Design review of an antibody Fv against AP complex subunit sigma

A tyrosine on a helix, flanked by a methionine and a histidine, marks this site on AP complex subunit sigma from vascular plants (Tracheophyta). Binding was never measured; every structure and outcome described here came from a computational prediction.

Target: MAIRFVLLVNKQGQTRLAQYYEQLTIDERRALEGEIVRKCLARTENQCSFVEHRNYKVVYRRYASLFFLIGVDSEENELAILEFIHCVVETMDRYFGNVCELDIMYHLEKAHFILEEMVMNGCIVETNKSNILGPIQLMDKSF

Starting Fv: VH: QVQLVQSGAEVKKPGASVKVSCKAFGYTLTTDPLHWVRQAPGQGLEWVGWIIFYFDLTNYAQKFQGRVTMTRDTSISTAYMELSRLRSDDTAVYYCARLLVTAEIGAIWGQGTMVTVSS VL: DIQMTQSPSSVSASVGDRVTIACRASESISNFLNWYQQRPGKAPQLLIYAASSLGSGVPSRFSGSGSGTDFTLTINSLQPEDFATYYCQQDKSSRVTFGGGTKLEIK

Computed backbone of the complex, before any changes:
Amino acid sequence: MAIRFVLLVNKQGQTRLAQYYEQLTIDERRALEGEIVRKCLARTENQCSFVEHRNYKVVYRRYASLFFLIGVDSEENELAILEFIHCVVETMDRYFGNVCELDIMYHLEKAHFILEEMVMNGCIVETNKSNILGPIQLMDKSF
Amino acid sequence: QVQLVQSGAEVKKPGASVKVSCKAFGYTLTTDPLHWVRQAPGQGLEWVGWIIFYFDLTNYAQKFQGRVTMTRDTSISTAYMELSRLRSDDTAVYYCARLLVTAEIGAIWGQGTMVTVSS
Amino acid sequence: DIQMTQSPSSVSASVGDRVTIACRASESISNFLNWYQQRPGKAPQLLIYAASSLGSGVPSRFSGSGSGTDFTLTINSLQPEDFATYYCQQDKSSRVTFGGGTKLEIK
């Protein structure tokens, strides 16, 4: 599975976290984010949880008061991506608990670390919550 | 080397406003929250709120909602806290602080700014 | 908001004593707990972060333990400079909260 980016955006369309697994200039990122976020946030609940954009499929899922937007290659299986985004949300929820946008923004580095344990170079490398959270919990403790 | 330096002590009358500044040296205020915490004489620490410079995002304690405004000037690495409609129980030392602790960076507190509200 | 309850509110002790200070959160905060020391007229200084991690330059006589809702700060072999007020603070929530403080006084 080739993940190209993971975005976390609020309902006003402001990007709160961005993890790119391909090289894009700042201007390219801004343009991509503007187009994709606009498309995803304009959709109703009756529409599919994904949108095609150029050569990407973008899958989105709500978490707390934020939206995850995950961009993958257009040939990827949508069901596998939806299962992965569910795993991301469950892992975040296990670590952060019942939290709001501001709590995630306060601990933004931890959100990045969770994603880094799950995805390496655009490839899913871990989906087991205990294996994902183990290194982060060990990092939180002093030796 | 890394420090937060605050503006000087203030004496105000009830009903006035006060604006305290907090300048960062050796440290770029970006995505880390910068907190404001106050301490009345002989009392404990009370959280007022925080600001994240990069997002211009604020969060205030419920007690201060509607009376406090936190702003920043990124060009001079300075945060501001303005508290309006002052009353005598707002008399306190006001600290700015970086409270998000990592292995690389511990907590950083400003020296404090005494604000006295008296008629 | 998450309430932090410290006990005792004050303690008298002698140089060389072992002192334990407790902190309880109103809901689970995992290990998102910090301990601060505040000497009179000074800003607080970090002692312990992430419940048990020693802050930079903090003497090894300080230790922290606990997870979830119940936490302790232990000072082994109390020194003259340790007479101060100690605060716990949670940062699991972005709406951080402090304990009421524990004043450590010389007996």
């Amino acid at each position: 599975m080739a993940i190209r980016f993971v975005l976390l955006v609020n309902k006003q369309g402001q990007t709160r976290l961005a993890q790119y697994y391909e090289q894009l200039t700042i201007d390219e990122r801004r343009a991509l984010e503007g187009e994709i976020v606009r498309k995803c946030l304009a959709r109703t609940e009756n529409q599919c949880s994904f949108v095609e954009h150029r050569n990407y499929k973008v899958v989105y899922r709500r978490y707390a008061s934020l939206f995850f937007l995950i961009g993958v290659d257009s040939e990827e299986n949508e069901l596998a991506i939806l299962e992965f985004i569910h795993c991301v949300v469950e892992t975040m929820d296990r670590y952060f608990g019942n939290v709001c946008e501001l709590d995630i923004m306060y601990h933004l580095e931890k959100a990045h670390f969770i994603l880094e344990e799950m995805v390496m170079n655009g490839c899913i490398v871990e989906t087991n919550k205990s294996n994902i959270l183990g290194p982060i919990q060990l990092m939180d403790k002093s030796f | 080397q890394v420090q937060l330096v605050q503006s000087g002590a203030e004496v105000k009358k009830p009903g006035a406003s006060v604006k305290v500044s907090c300048k960062a040296f050796g440290y770029t205020l970006t995505t880390d929250p910068l907190h404001w915490v106050r301490q009345a004489p002989g009392q404990g620490l009370e959280w007022v709120g925080w600001i994240i410079f990069y997002f211009d995002l604020t969060n205030y304690a419920q007690k201060f909602q509607g009376r406090v405004t936190m702003t920043r000037d990124t060009s001079i690495s300075t945060a501001y806290m303005e508290l309006s409609r002052l009353r005598s129980d707002d008399t306190a030392v006001y600290y700015c602080a970086r409270l998000l602790v990592t292995a690389e960076i511990g907590a950083i507190w400003g020296q404090g700014t005494m604000v006295t509200v008296s008629s | 908001d998450i309430q932090m309850t410290q006990s005792p509110s004050s303690v008298s002790a002698s140089v060389g004593d072992r002192v334990t200070i407790a902190c309880r959160a109103s809901e689970s905060i995992s290990n998102f707990l910090n301990w601060y020391q505040q000497r009179p007229g000074k800003a607080p200084q970090l002692l312990i972060y992430a419940a048990s991690s020693l802050g930079s330059g903090v003497p090894s006589r300080f230790s922290g333990s606990g997870s979830g809702t119940d936490f302790t700060l232990t000072i082994n072999s109390l020194q003259p400079e340790d007479f101060a007020t100690y605060y716990c603070q949670q940062d699991k929530s972005s709406r951080v909260t402090f304990g009421g403080g524990t004043k450590l006084e010389i007996k």

Binder residues carry H: for the heavy chain or L: for the light chain, and target residues have no prefix. Numbering is sequential along each chain rather than by an antibody scheme.

In the starting model, H:P33, H:H35, H:W50, L:D91 and L:S94 surrounded that tyrosine, Y106. CDR-H2 covered L102, M105, L108 and R16, while the light chain reached Y95, D103, H107 and D140. Each variant was built on and compared with the working design, the best one up to that point.

1. H:W50F/H:N59F/L:K92Q was a much poorer predicted binder and was dropped. In CDR-H2, H:W50 had lain against L102 and Y106, and H:N59 against L102; in CDR-L3, the L:K92 backbone had hydrogen-bonded to H107. The variant could not be placed reliably on the target, and no single change could be blamed.

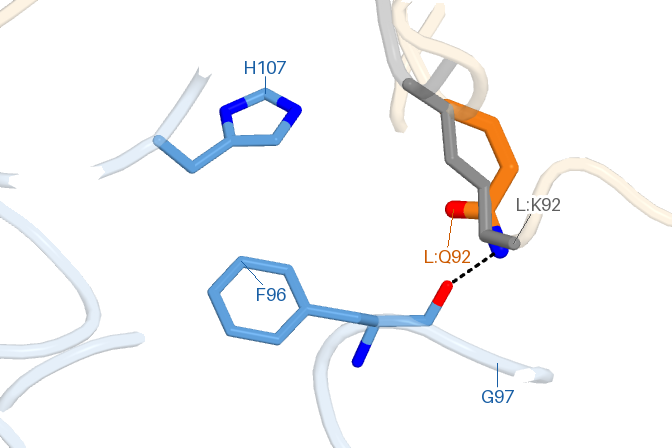
L:K92Q is shown near F96, G97 and H107, with the old side chain gray, the new one orange and the target's residues blue. Here and below, any dashes link polar atoms that lie close in one sampled model; a bond that most other predictions lack is treated as absent in the text.

2. L:R95H was computed to be neutral and was not kept. Neither arginine nor histidine at this CDR-L3 position made a consistent contact with the target.

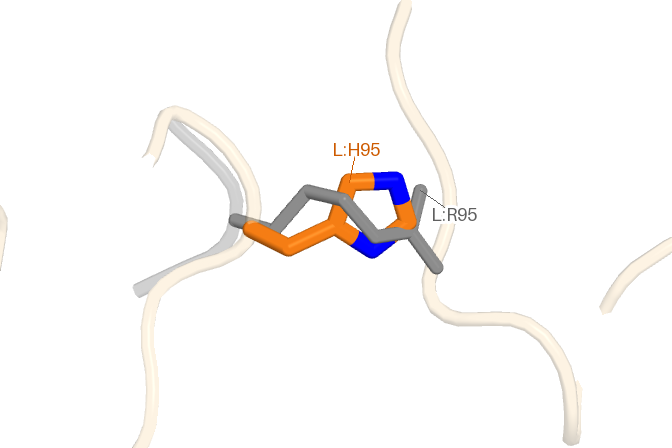
L:R95H is shown with no target residue close enough to draw.

3. H:L100I was a better predicted binder and became the working design. The CDR-H3 leucine had only grazed Y106 and H107, whereas isoleucine packed against Y106. Branching nearer the backbone probably gave the same hydrophobic volume a closer fit to the ring.

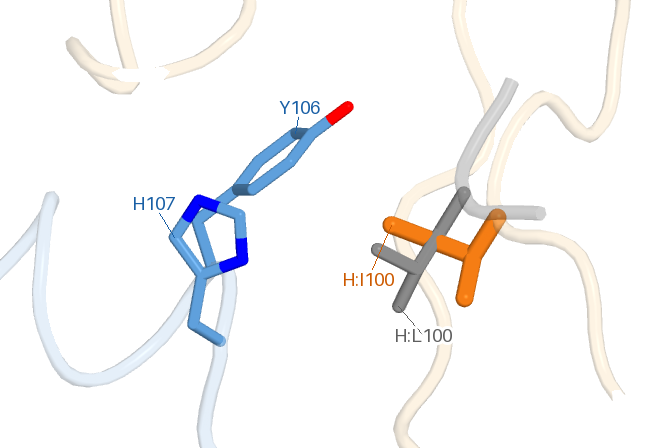
H:L100I is shown beside Y106 and H107.

4. L:Y49M/L:D91Q/L:K92W was expected to hurt badly and was set aside. Framework residue L:Y49 had merely brushed D140 and S142. L:D91 had rested on Y106 and hydrogen-bonded through its backbone to H107, and L:K92 had bonded to the F96 backbone. Larger side chains may have crowded CDR-L3, but no dependable model of the complex was available to check this.

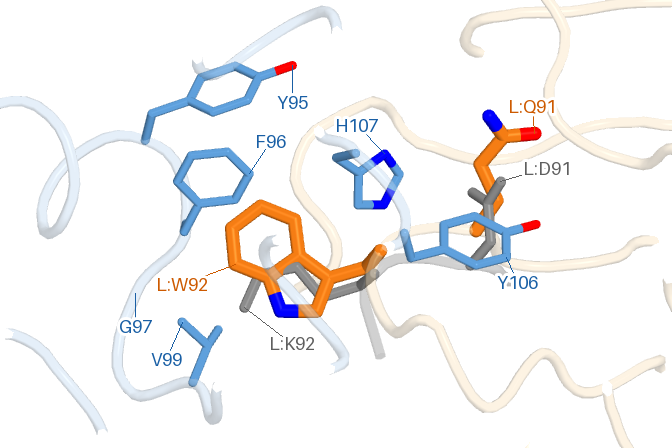
L:K92W and L:D91Q are overlaid on the earlier pose near Y95, F96, Y106 and H107.

5. H:F55W/H:T58V/L:A50H was computed to be strongly unfavorable and was discarded. H:F55 had nestled against R16, M105 and L108, H:T58 had skimmed L102, and L:A50 in CDR-L2 had sat against D140. Enlarging either of the packed side chains could have spoiled the fit, though the variant's position was too uncertain to tell.

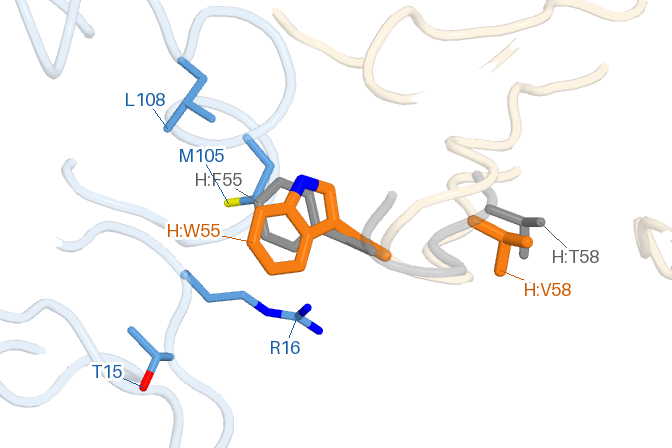
H:F55W and H:T58V are shown with T15, R16, M105 and L108.

6. H:E104H/H:I105R/L:S94A was expected to help and was carried forward. In CDR-H3, H:R105 formed a salt bridge with E109 where isoleucine had made no lasting contact; position H:104 had no regular partner before or after. L:A94 gave up the serine's packing and side-chain hydrogen bond with D103, but kept the backbone bond and the packing on L102 and Y106. Elsewhere, L:S53 gained a hydrogen bond to the S142 backbone. The new charge pair was a plausible source of the gain, but it was not tested alone.

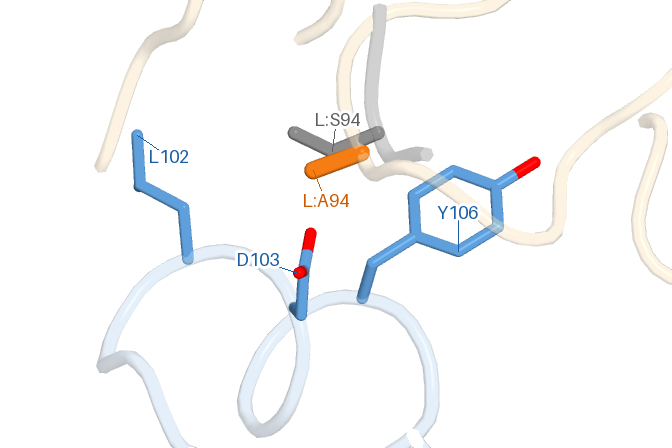
L:S94A is shown beside L102, D103 and Y106.

7. H:F55D/H:N59V/L:D91I was a far poorer predicted binder and was rejected. H:F55 had covered M105 and L108, H:N59 had lightly touched L102, and L:D91 had hydrogen-bonded to Y106 and, through its backbone, H107. No trustworthy pose emerged. Placing a charge against nonpolar residues and removing a polar partner of Y106 may both have contributed.

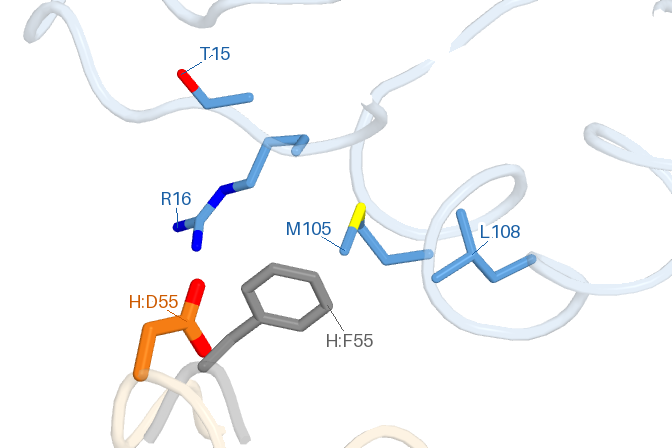
H:F55D is overlaid on the earlier pose near T15, R16, M105 and L108.

8. H:F55W alone was expected to hurt greatly and was not adopted. Phenylalanine had packed against M105 and L108; with tryptophan, the Fv had no well-defined placement. Aromatic character was evidently insufficient, perhaps because the larger indole did not fit. This change could by itself have accounted for variant 5.

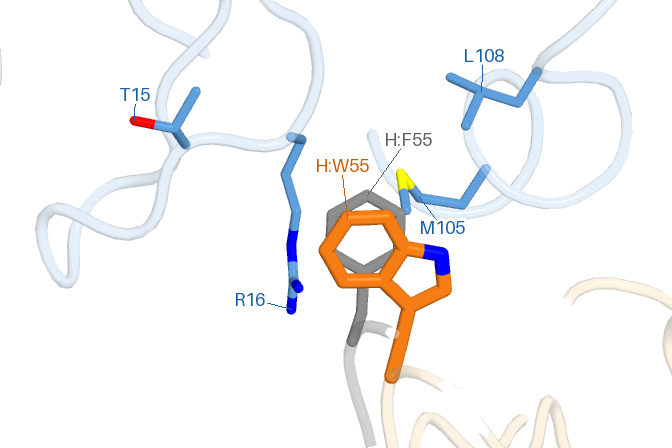
H:F55W is shown with T15, R16, M105 and L108.

9. L:K92R was computed to be favorable and entered the working design. Lysine had leaned on F96. Arginine kept that contact and added hydrogen bonds to the backbone of Y95 and F96, although L:S53 lost its packing on K141. The guanidinium group, a broad hydrogen-bond donor, probably suited the backbone carbonyls at this helix end.

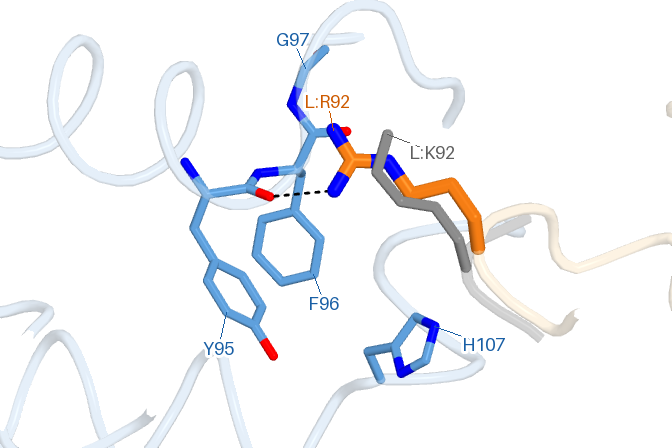
L:K92R is shown near Y95, F96, G97 and H107.

10. H:H104R/H:R105E/L:R92K was a much poorer predicted binder, so the working design stood. Glutamate at H:105 lost the salt bridge to E109, and arginine at H:104 found no partner in its place. Lysine at L:92 had a backbone bond to H107 instead of the Y95 and F96 contacts, and L:D91 lost its hydrogen bond to Y106. Undoing variant 9 likely explained part of the drop, and repulsion from E109 may have added to it.

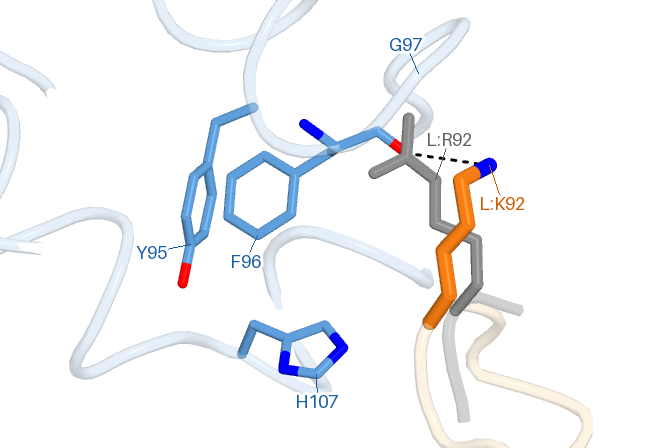
L:R92K is shown near Y95, F96, G97 and H107.

11. H:N59E was computed to be highly unfavorable and was dropped. Asparagine had rested against L102, and the glutamate variant gave no credible complex. A carboxylate is costly to strip of water, which may be why it fared badly beside a leucine.

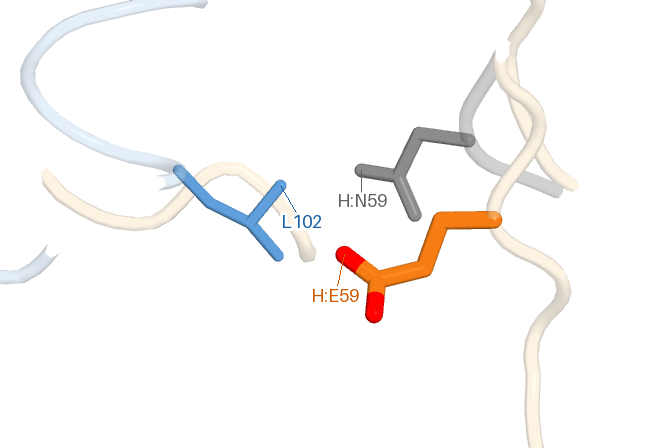
H:N59E is shown beside L102.

12. H:W50I/H:N59L/H:G106S was a better predicted binder and became the working design. H:I50 kept the tryptophan's contact with Y106 but released L102, against which H:L59 packed. Neither glycine nor serine at H:106 engaged the target. Elsewhere, H:Y54 gained packing on L108, L:F32 on F96, and L:S30 a hydrogen bond to the Y95 backbone. In exchange, H:I52 eased off M105, H:L57 left L102, and L:D91 lost its hydrogen bond to Y106. Pairing leucine with leucine made chemical sense, but the credit could not be divided among the changes.

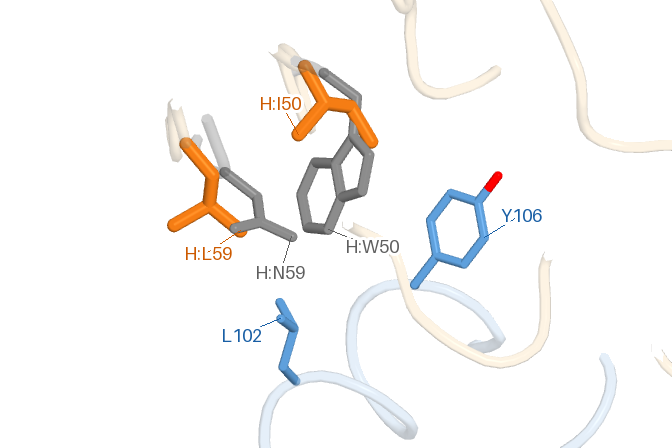
H:W50I and H:N59L are shown with L102 and Y106.

13. L:S93M was expected to make little difference and was not retained. Serine and methionine alike only skirted D103 and Y106, so the longer CDR-L3 side chain added no real packing.

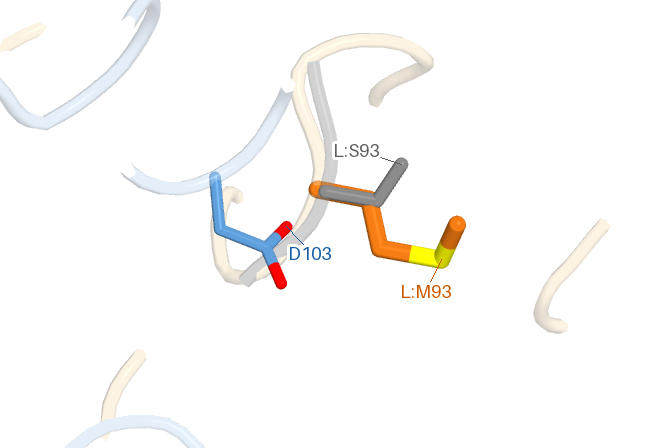
L:S93M is shown near D103.

14. H:F55E/L:F32S/L:A50Y was expected to hurt severely and was discarded. It removed the H:F55 ring from R16, M105 and L108, and the L:F32 ring in CDR-L1 from Y95, F96 and H107. It also enlarged L:A50, which had been in marginal contact with D140. The resulting pose was unreliable, but lost aromatic packing on both chains was a likely cause.

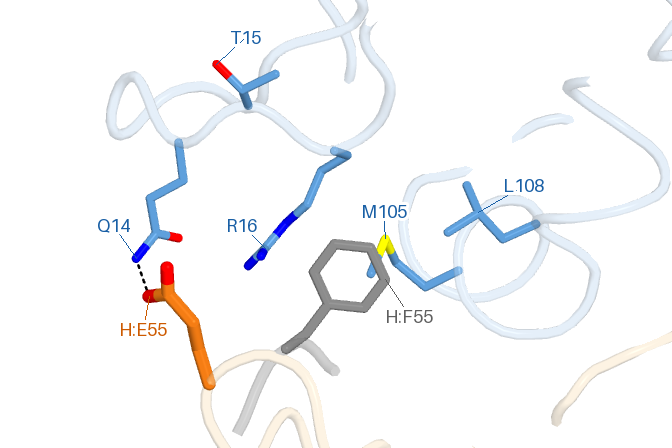
H:F55E is shown with Q14, T15, R16, M105 and L108.

15. H:F55Y/L:N31D/L:R92E was computed to be very unfavorable and was set aside. L:R92 had packed on F96, bonded to its backbone and formed a salt bridge with D103, while L:N31 had just reached D140. Both new acids therefore replaced residues near target acids, and tyrosine added a hydroxyl to the ring lying on R16, M105 and L108. Repulsion was plausible, though no convincing placement was found to support it.

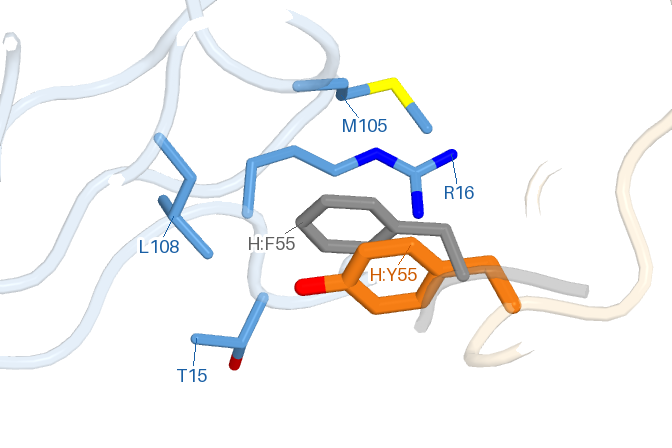
H:F55Y is overlaid on the earlier pose near T15, R16, M105 and L108.

16. H:I52Y was a far poorer predicted binder and was not kept. The CDR-H2 isoleucine had made only glancing contact with L102, M105 and Y106. Tyrosine packed on M105 and hydrogen-bonded to the L102 backbone, but H:Y54 and H:F55 came off L108, and L:A94 off L102. The larger ring seemed to win its own contacts by displacing others.

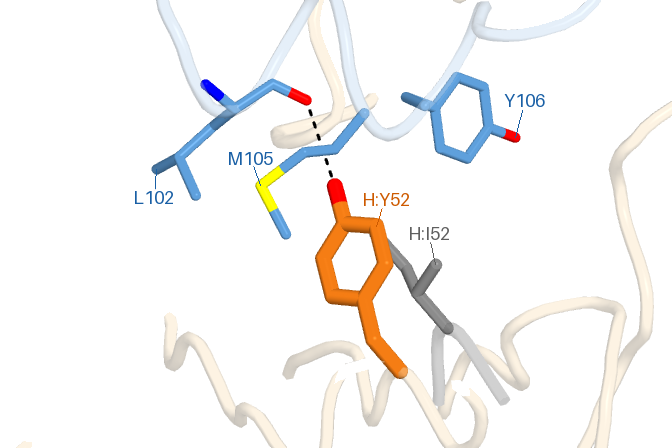
H:I52Y is shown with L102, M105 and Y106.

17. H:F55M was expected to hurt substantially and was rejected. Methionine still met R16 and M105 but missed L108. H:Y54 also left L108, while gaining a hydrogen bond to the M105 backbone. H:L57 lost M105, and L:R92 lost its salt bridge to D103. A flexible hydrophobic chain apparently could not stand in for the flat phenyl ring.

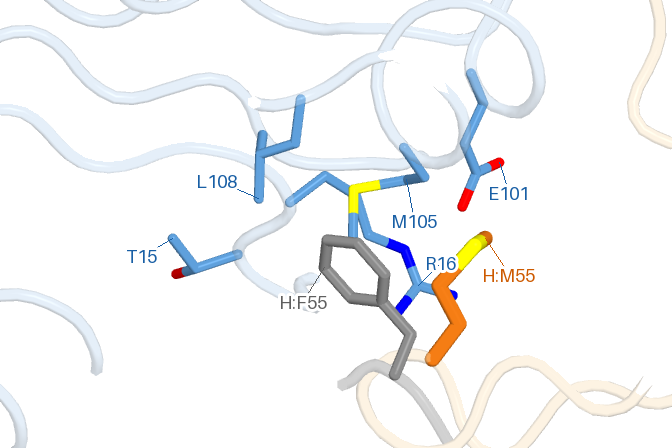
H:F55M is shown with T15, R16, E101, M105 and L108.

The best design overall was variant 12, which had accumulated H:W50I/H:N59L/H:L100I/H:E104H/H:I105R/H:G106S and L:K92R/L:S94A. It was a much better predicted binder than the starting Fv, and its interface was modelled with moderate confidence.

Final Fv: VH: QVQLVQSGAEVKKPGASVKVSCKAFGYTLTTDPLHWVRQAPGQGLEWVGIIIFYFDLTLYAQKFQGRVTMTRDTSISTAYMELSRLRSDDTAVYYCARLIVTAHRSAIWGQGTMVTVSS VL: DIQMTQSPSSVSASVGDRVTIACRASESISNFLNWYQQRPGKAPQLLIYAASSLGSGVPSRFSGSGSGTDFTLTINSLQPEDFATYYCQQDRSARVTFGGGTKLEIK

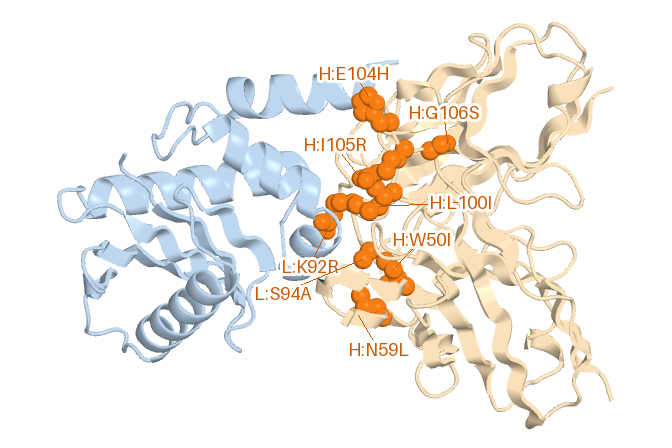
The final complex is shown with the target pale blue, the binder pale orange and the side chains that differ from the start as orange spheres.

The predictions favored a close, mostly nonpolar enclosure of Y106 by H:P33, H:I50, H:I100 and L:A94, with a hydrogen bond from H:H35. Of these, only isoleucine at H:100 was shown to help on its own. Over R16, M105 and L108 they favored phenylalanine at H:55, where both tryptophan and methionine were computed to be much worse. Leucine at H:59 against L102, and L:F32 against Y95, F96 and H107, extended the packing.

Around that core, the predictions favored arginine at L:92, within reach of the F96 backbone and D103, and probably at H:105, opposite E109. They argued against an acid at H:59 and a bulky tyrosine at H:52. Less certainly, since the evidence came from combined changes, they also argued against acids at H:55, H:105 or L:92, and against replacing L:F32 or L:D91.